The target is the Cys-tRNA(Pro)/Cys-tRNA(Cys) deacylase from Acidobacteriota, or possibly one domain of it: MTAGVTTNATRALEGRKVAYAIAEFAAVDFTAEEAADKLGVPQADVFKTLVARGDRTGPIVAVVPTGTRLSTKKLARASGNRTVSLLAVEEMERLTGYVKGGCSPFGMRKPLPLFAHESVRGKPRMLCSAGRRGVQLVLSGDDFVAASGATVADVVEE

The starting design is an 83-residue minibinder: QNIILHPKINFKKNAKRIRAKISKAKTKEEKDEEIKRGIKTISIIFGISEEEVKKLYKSLKSLGFESENIFPLIFKILKFAQQ

Modelled complex:
Amino acid sequence: MTAGVTTNATRALEGRKVAYAIAEFAAVDFTAEEAADKLGVPQADVFKTLVARGDRTGPIVAVVPTGTRLSTKKLARASGNRTVSLLAVEEMERLTGYVKGGCSPFGMRKPLPLFAHESVRGKPRMLCSAGRRGVQLVLSGDDFVAASGATVADVVEE
Amino acid sequence: QNIILHPKINFKKNAKRIRAKISKAKTKEEKDEEIKRGIKTISIIFGISEEEVKKLYKSLKSLGFESENIFPLIFKILKFAQQ
């Protein structure tokens, strides 16, 4: 029996033989950005997973640092769409199989094209959701790109 | 006022996970791959090079520790050294 947390995201990383760690925290009522600032975890190392819909390519995943805003204009450009809009929470949950606050870029119900903001390149350590509220994956940025198949692009507003 | 607990890397859980994978490896090749991944995981957690972790691993191995038991020891050593 494997000790620790098991989710669809951790199963995906295990199946792909990715080096990763688990980080955990209690439930919170305010943003991860506020928490990072108060506790000294760089916001640039924590990534949020957003799901959007492109007018030409359908659902797409964007992974961006906390403390930044997704640029739907830049994402449209990078993904070959004219327009991109964020999915409503209920649609994101149905599509991905995850819940609000626990959307992982790994282990979604079906594979979706994924775009990661360029700051993932060469990052020694990044955090992203493990697919459960309060549980984070910890892995290198380069392993994230290789394991997720992400297209790396500038997708963040200035 | 809301209390936020930062994501914390639970060293004990991560050490147990690595140990379990090494213990369950069925071939030398699988075991070696799990050891390599464990070394990289520690490097990520503690922010030190894989080469430094390998040196620590080899030192403990030369003292007669079984591969799967080395990883909990490495976590303890590095946690202590961070303080």
């Amino acid at each position: 029996m494997t000790a620790g947390v098991t989710t669809n995201a951790t199963r995906a990383l295990e199946g792909r033989k990715v080096a990763y760690a688990i980080a955990e925290f209690a439930a919170v009522d305010f943003t991860a950005e506020e928490a990072a600032d108060k506790l000294g975890v760089p916001q640039a190392d924590v990534f949020k997973t957003l799901v959007a819909r492109g007018d030409r390519t359908g659902p797409i995943v964007a992974v961006v640092p906390t403390g930044t805003r997704l640029s739907t204009k830049k994402l449209a450009r990078a993904s070959g769409n004219r327009t991109v809009s964020l999915l409503a929470v209920e649609e994101m949950e149905r599509l991905t199989g995850y819940v609000k606050g626990g959307c992982s870029p790994f282990g979604m119900r079906k594979p979706l094209p994924l775009f990661a903001h360029e700051s993932v390149r060469g990052k020694p350590r990044m955090l992203c959701s493990a697919g459960r509220r309060g549980v984070q994956l910890v892995l290198s940025g380069d392993d994230f790109v290789a394991a997720s198949g992400a297209t790396v692009a500038d997708v963040v507003e200035e | 006022q809301n209390i936020i607990l930062h994501p914390k890397i639970n060293f004990k859980k991560n050490a147990k996970r690595i140990r379990a994978k090494i213990s369950k490896a069925k071939t030398k090749e699988e075991k070696d791959e799990e050891i390599k991944r464990g070394i990289k995981t520690i490097s990520i957690i503690f922010g030190i090079s894989e080469e430094e972790v390998k040196k620590l691993y080899k030192s403990l191995k030369s003292l007669g520790f079984e591969s799967e038991n080395i990883f909990p020891l490495i976590f303890k050593i590095l946690k202590f050294a961070q303080q």

The site centres on the target's A19 to E24, a loop running into a strand. Nearby are hydrophobic L39, V138 and L139 and charged E14, K17, R125 and D143. The binder meets this surface mainly through its first three helices. All structures and outcomes here are computed, and none has been measured.

Each mutant is built on and compared with the baseline, the best design so far. Substitutions are always in the binder.

## Mutant 1: K16Y, K40S

The binder's K16, in helix 2, rests against target A3. Its K40, in helix 3, touches target A19 and forms a salt bridge with target D143. Do K16Y and K40S make the binder less sticky?

Prediction: Yes, less sticky. The mutant has no reliable pose to inspect. Serine cannot form the salt bridge, a plausible cost, but the tyrosine may also contribute.

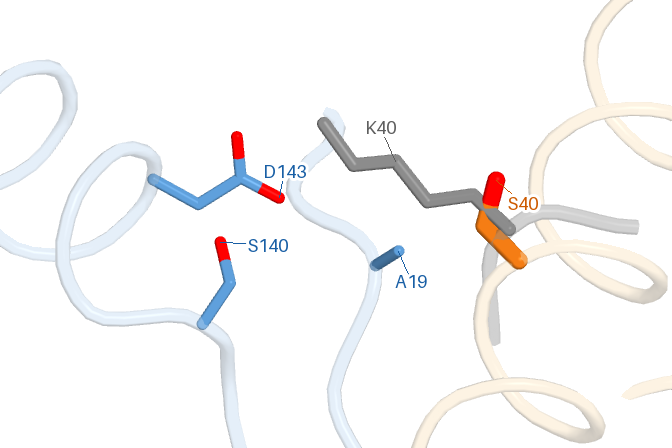
K40S near target A19, S140 and D143, with the old side chain gray, the new one orange and target residues blue. Each close-up shows one of several predicted models, with close polar atoms joined by dashes; the text follows the consensus of the predictions, so the two can differ.

## Mutant 2: N14I, K24L

In helix 2, binder N14 touches target A21 and hydrogen-bonds to the backbone of target I22, while binder K24 bonds to the backbone of target M1. Should N14I with K24L count as a gain-of-binding mutant?

Prediction: No, it loses a great deal of binding. Its placement on the target is uncertain. Neither hydrophobic side chain can hydrogen-bond, which may leave target backbone groups without partners.

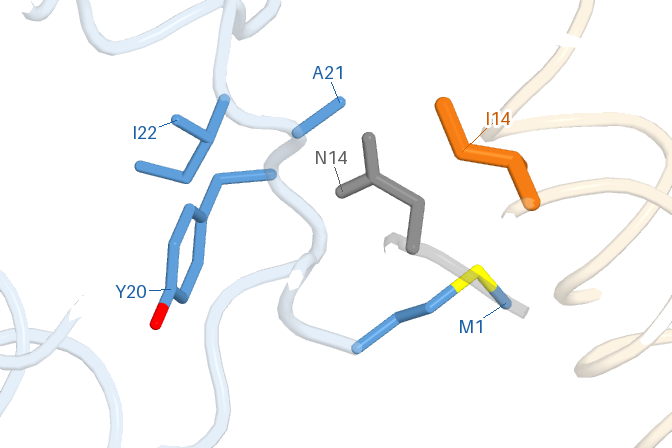
N14I beside target Y20, A21 and I22.

## Mutant 3: I9L, I44P

Binder I9, in a loop, touches target A23, and binder I44, in helix 3, lies against target R125, V138 and L139. Do I9L and I44P leave binding intact, or change it?

Prediction: They leave it about intact. P44 keeps those neighbours, L9 only grazes target I22 and A23, and the binder shifts, bringing its E50 near the like-charged target D143. Proline usually strains a helix, but the retained packing may explain the tolerance. The starting design remains the baseline.

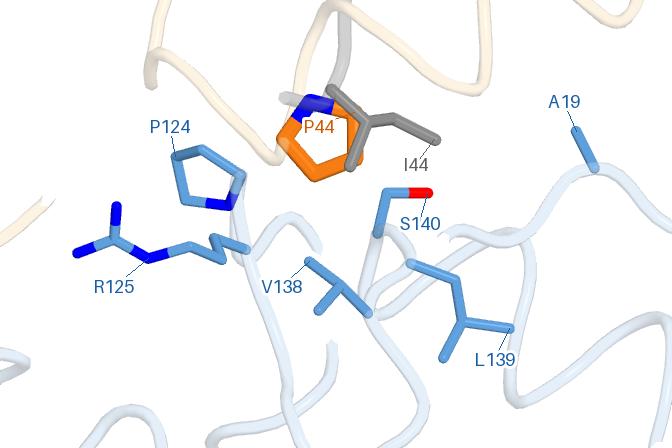
I44P among target A19, R125, V138 and L139.

## Mutant 4: N14R, K24Y, T41L

Binder N14 and K24 bond to the target backbone, and binder T41, in helix 3, sits against target A21. Should a mutant with N14R, K24Y and T41L bind worse than the baseline?

Prediction: Yes, worse. No dependable pose emerges. Larger side chains at both 14 and 41 might crowd target A21, although no single substitution can be blamed.

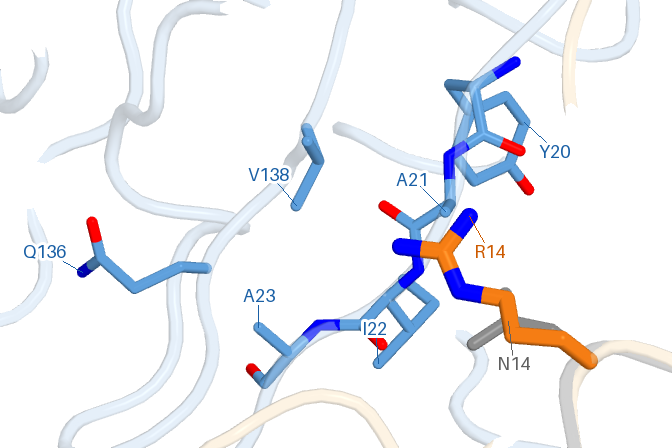
N14R laid onto the earlier pose, near target Y20, A21, I22 and A23.

## Mutant 5: I4E, K21H

Binder I4, in helix 1, touches target F30, and binder K21, in helix 2, forms a salt bridge with target E14. How do I4E and K21H affect affinity?

Prediction: Affinity increases, and this mutant becomes the baseline. E4 has no lasting target contact, while H21 hydrogen-bonds to target E14. Binder R37 now pairs with that glutamate and moves its hydrogen bond from the backbone of target K17 to that of V18. Binder I44 gains a backbone bond to target R125. The benefit may come from this rearrangement.

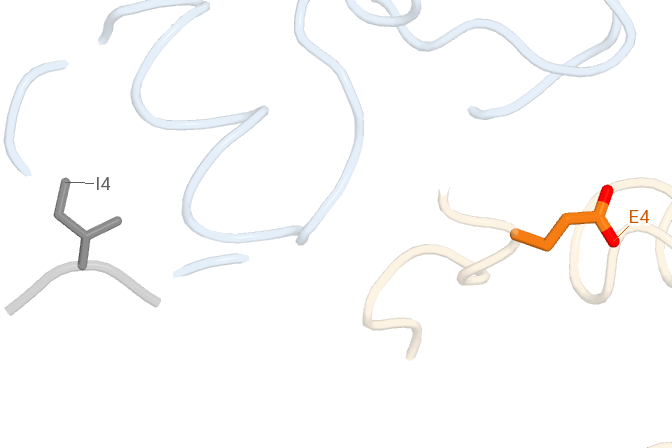
I4E, with the old binder laid onto the new pose and no target residue close enough to draw.

## Mutant 6: L5D

In the new baseline, binder L5, in helix 1, has no stable target contact. Does L5D make the binder stickier?

Prediction: No, less sticky. D5 finds no partner either, and binder P7 gains contact with target K38. These contacts do not explain the loss.

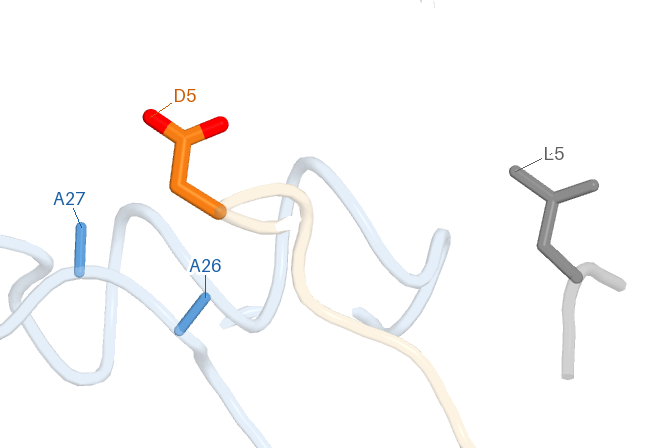
L5D near target A26 and A27, with the old binder laid onto the new pose.

## Mutant 7: K8R, I45V

Binder K8, in helix 1, leans on target L39. Binder I45, in helix 3, touches target A21 and bonds through its backbone to target R125. With K8R and I45V, does the binder become less sticky?

Prediction: No, about equally sticky, so the baseline stays. R8 makes a backbone-to-backbone bond with target E24. V45 keeps its bond, but both it and binder T41 lose contact with target A21. Gains and losses may cancel.

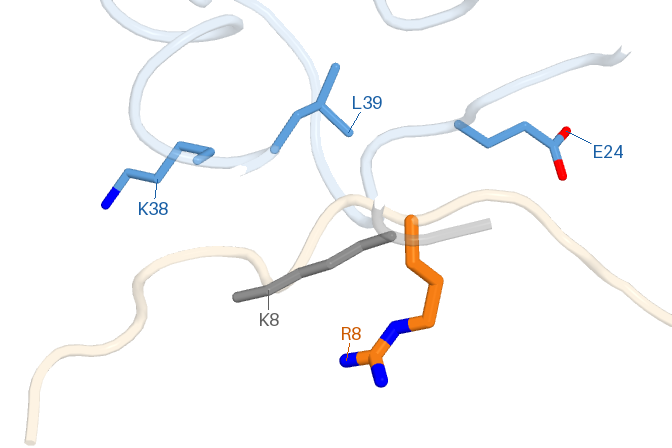
K8R near target E24, K38 and L39.

## Mutant 8: K16R, T41H

Binder K16 lies against target T2 and A3, and binder T41 against target A21. Do K16R and T41H amount to a gain of binding?

Prediction: No, binding falls sharply. The mutant cannot be placed with confidence. A rigid histidine ring may fit poorly beside the target strand, though K16R could share responsibility.

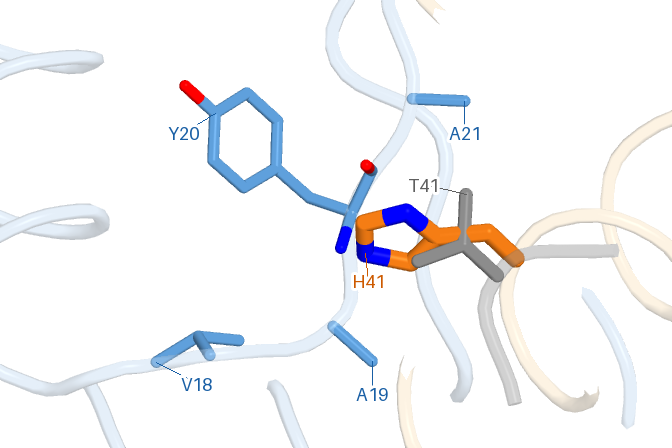
T41H beside target V18, A19, Y20 and A21.

## Mutant 9: N14E, T41R

Binder N14 and T41 both touch target A21, and N14 also bonds to the backbone of target I22. Should we expect N14E and T41R to change binding?

Prediction: No, binding stays about the same, and neither is carried forward. Binder E14 keeps the asparagine's contacts. R41 lies along target A19 and Y20, bonds to the latter's backbone and pairs with target E14, so a long side chain can fit here. Lost salt bridges, from binder K13 to target E24 and binder R37 to target E14, may offset these gains.

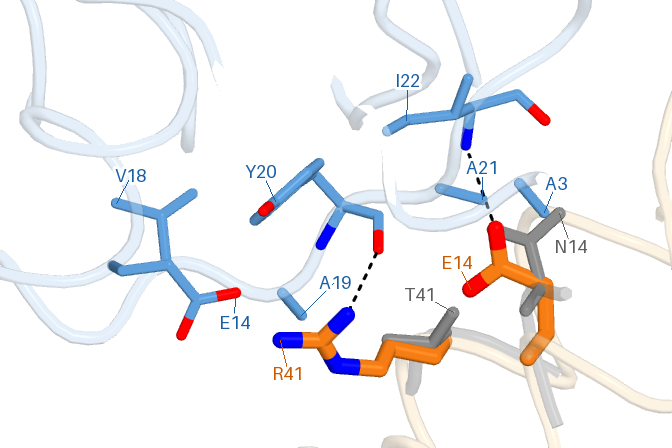
T41R and N14E with target E14, A19, Y20, A21 and I22.

## Mutant 10: L5V, K24F

Binder L5 has no regular partner, and binder K24 only brushes target T2. Should L5V with K24F bind worse than the baseline?

Prediction: Yes, worse. V5 reaches target F25, and F24 skims target M1. Binder R37 loses its salt bridge with target E14, which may contribute, as nothing replaces it here.

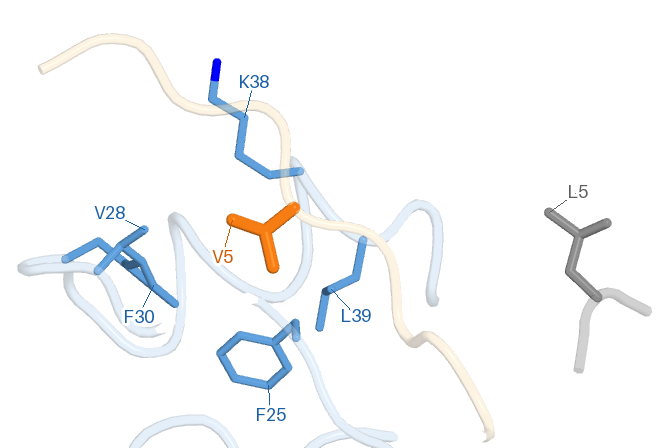
L5V near target F25, F30 and L39, with the old binder laid onto the new pose.

## Mutant 11: I3K, N14E, E68K

Binder I3, in helix 1, and E68, in helix 5, make no sustained target contact, while binder N14 meets target A21 and I22. What do I3K, N14E and E68K do to affinity?

Prediction: Affinity increases greatly, and all three join the baseline. Binder E14 preserves the old contacts, and neither lysine settles on the target. Binder L5 now nestles against target L39, V41 and R125, although binder K13 and R37 lose their salt bridges and T41 leaves target A21. The lysines may act indirectly, through overall charge or the seating of helix 1, but no substitution is isolated.

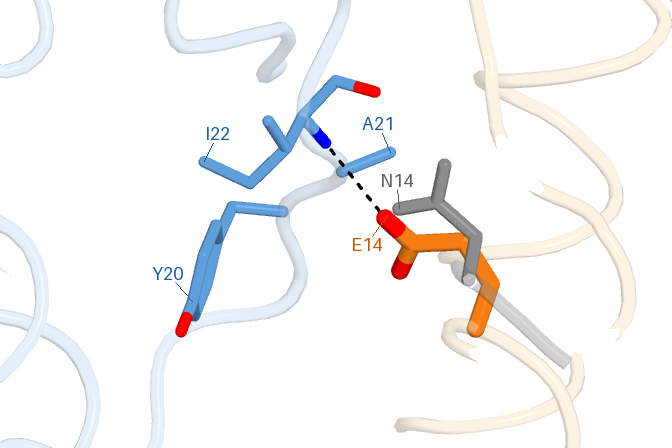
N14E beside target Y20, A21 and I22.

## Mutant 12: L5F

Binder L5 now contacts target L39, V41 and R125. Does L5F leave binding intact, or change it?

Prediction: It leaves binding about intact, and the baseline keeps leucine. F5 holds no steady contact, which suggests that the leucine's packing is dispensable.

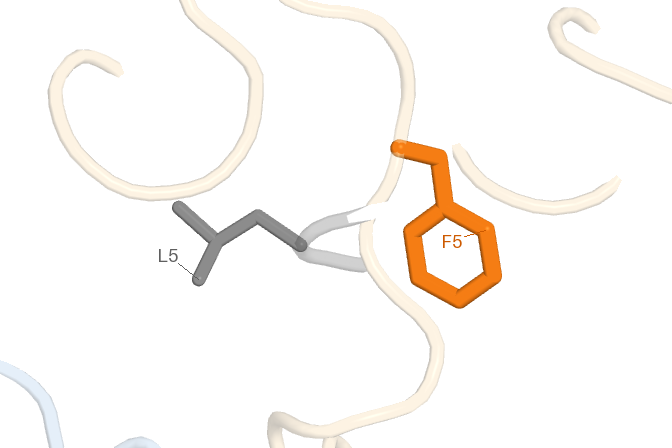
L5F, with the old binder laid onto the new pose and no target residue in drawing range.

## Mutant 13: E14Y, R37Y

Binder E14 meets target A21 and I22, and binder R37, in helix 3, stretches along target K17, V18 and A19. Do E14Y and R37Y make the binder stickier?

Prediction: No, far less sticky. Y14 keeps the glutamate's contacts and adds target A3, but Y37 retains only target A19. The binder shifts, and its L5 trades its partners for target F25. A stiff ring may follow the target loop less well than arginine, though either tyrosine could drive the shift.

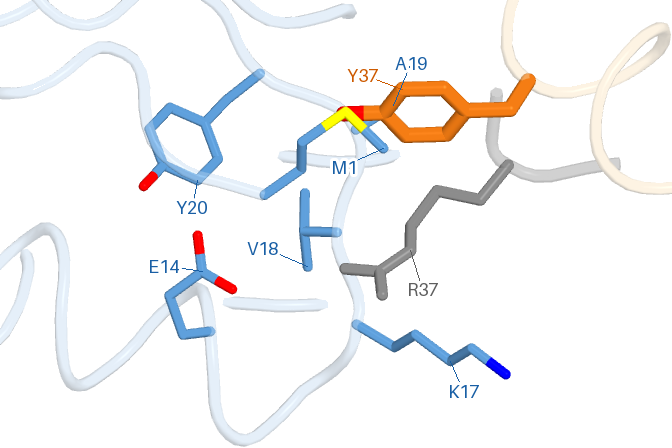
R37Y near target E14, K17, V18 and A19.

## Mutant 14: E34S, K40E

In helix 3, binder E34 lightly touches target K17, and binder K40 rests on target A19 while pairing with target D143. Do E34S and K40E make the binder less sticky?

Prediction: Yes, much less sticky. S34 has no lasting contact. E40 still touches target A19 but puts a negative charge beside target D143. Turning attraction into repulsion is the likeliest cause, although E34S may add to it.

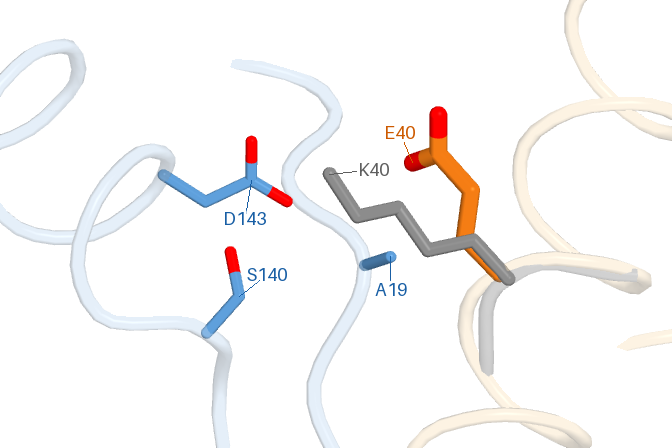
K40E near target A19, S140 and D143.

## Mutant 15: P7G

Binder P7, in helix 1, has no consistent target contact in this baseline. Is P7G a gain-of-binding substitution?

Prediction: Yes, it gains binding and is kept. G7 also lacks a steady partner, and binder L5 stops packing against target L39, so the contacts leave the gain unexplained. Glycine may let this segment adopt a shape that proline forbids.

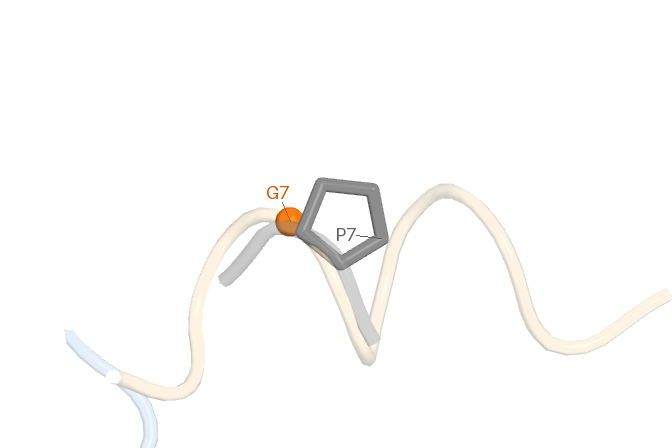
P7G, with no target residue near enough to draw.

## What the predictions favor

The best design is mutant 15, predicted to bind far better than the start and with a confidently modelled interface. It carries I3K, I4E, P7G, N14E, K21H and E68K: QNKELHGKINFKKEAKRIRAHISKAKTKEEKDEEIKRGIKTISIIFGISEEEVKKLYKSLKSLGFESKNIFPLIFKILKFAQQ

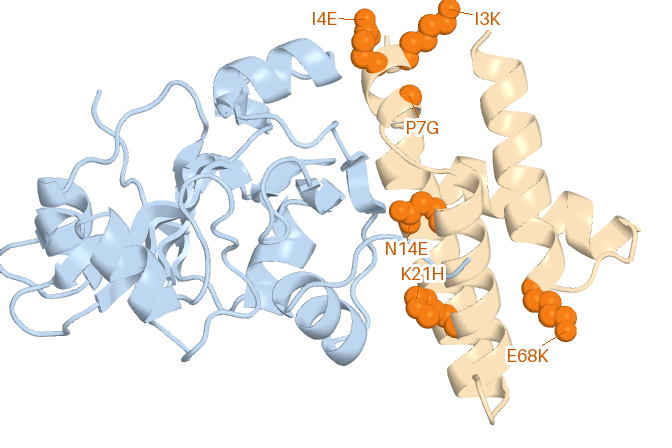
The final complex, with the target pale blue, the binder pale orange and side chains that differ from the start as orange spheres.

On binder helix 2, the predictions favor polar side chains that bond to the target's backbone and acidic groups. Glutamate or asparagine at 14 reaches the backbone of target I22, R17 reaches that of target Y20, and both R17 and H21 engage target E14.

On helix 3, they favor complementary charges beside hydrophobic packing. Binder K40 pairs with target D143, binder E34 pairs with target K17, and binder R37 follows the target loop. Binder I44 covers target V138 and L139, and binder I45 covers target A21, with proline and valine respectively tolerated in the mutants tried. Helix 1, which sits near target L39, does better with glycine than proline at 7, and with leucine than aspartate at 5.

The predictions argue against removing or reversing the charge at binder position 40, against rings at 37 or 41, and against isoleucine, arginine or tyrosine at 14. Every mutant replacing binder K16 or K24 also fares worse. These warnings all come from combined substitutions, so each remains an inference.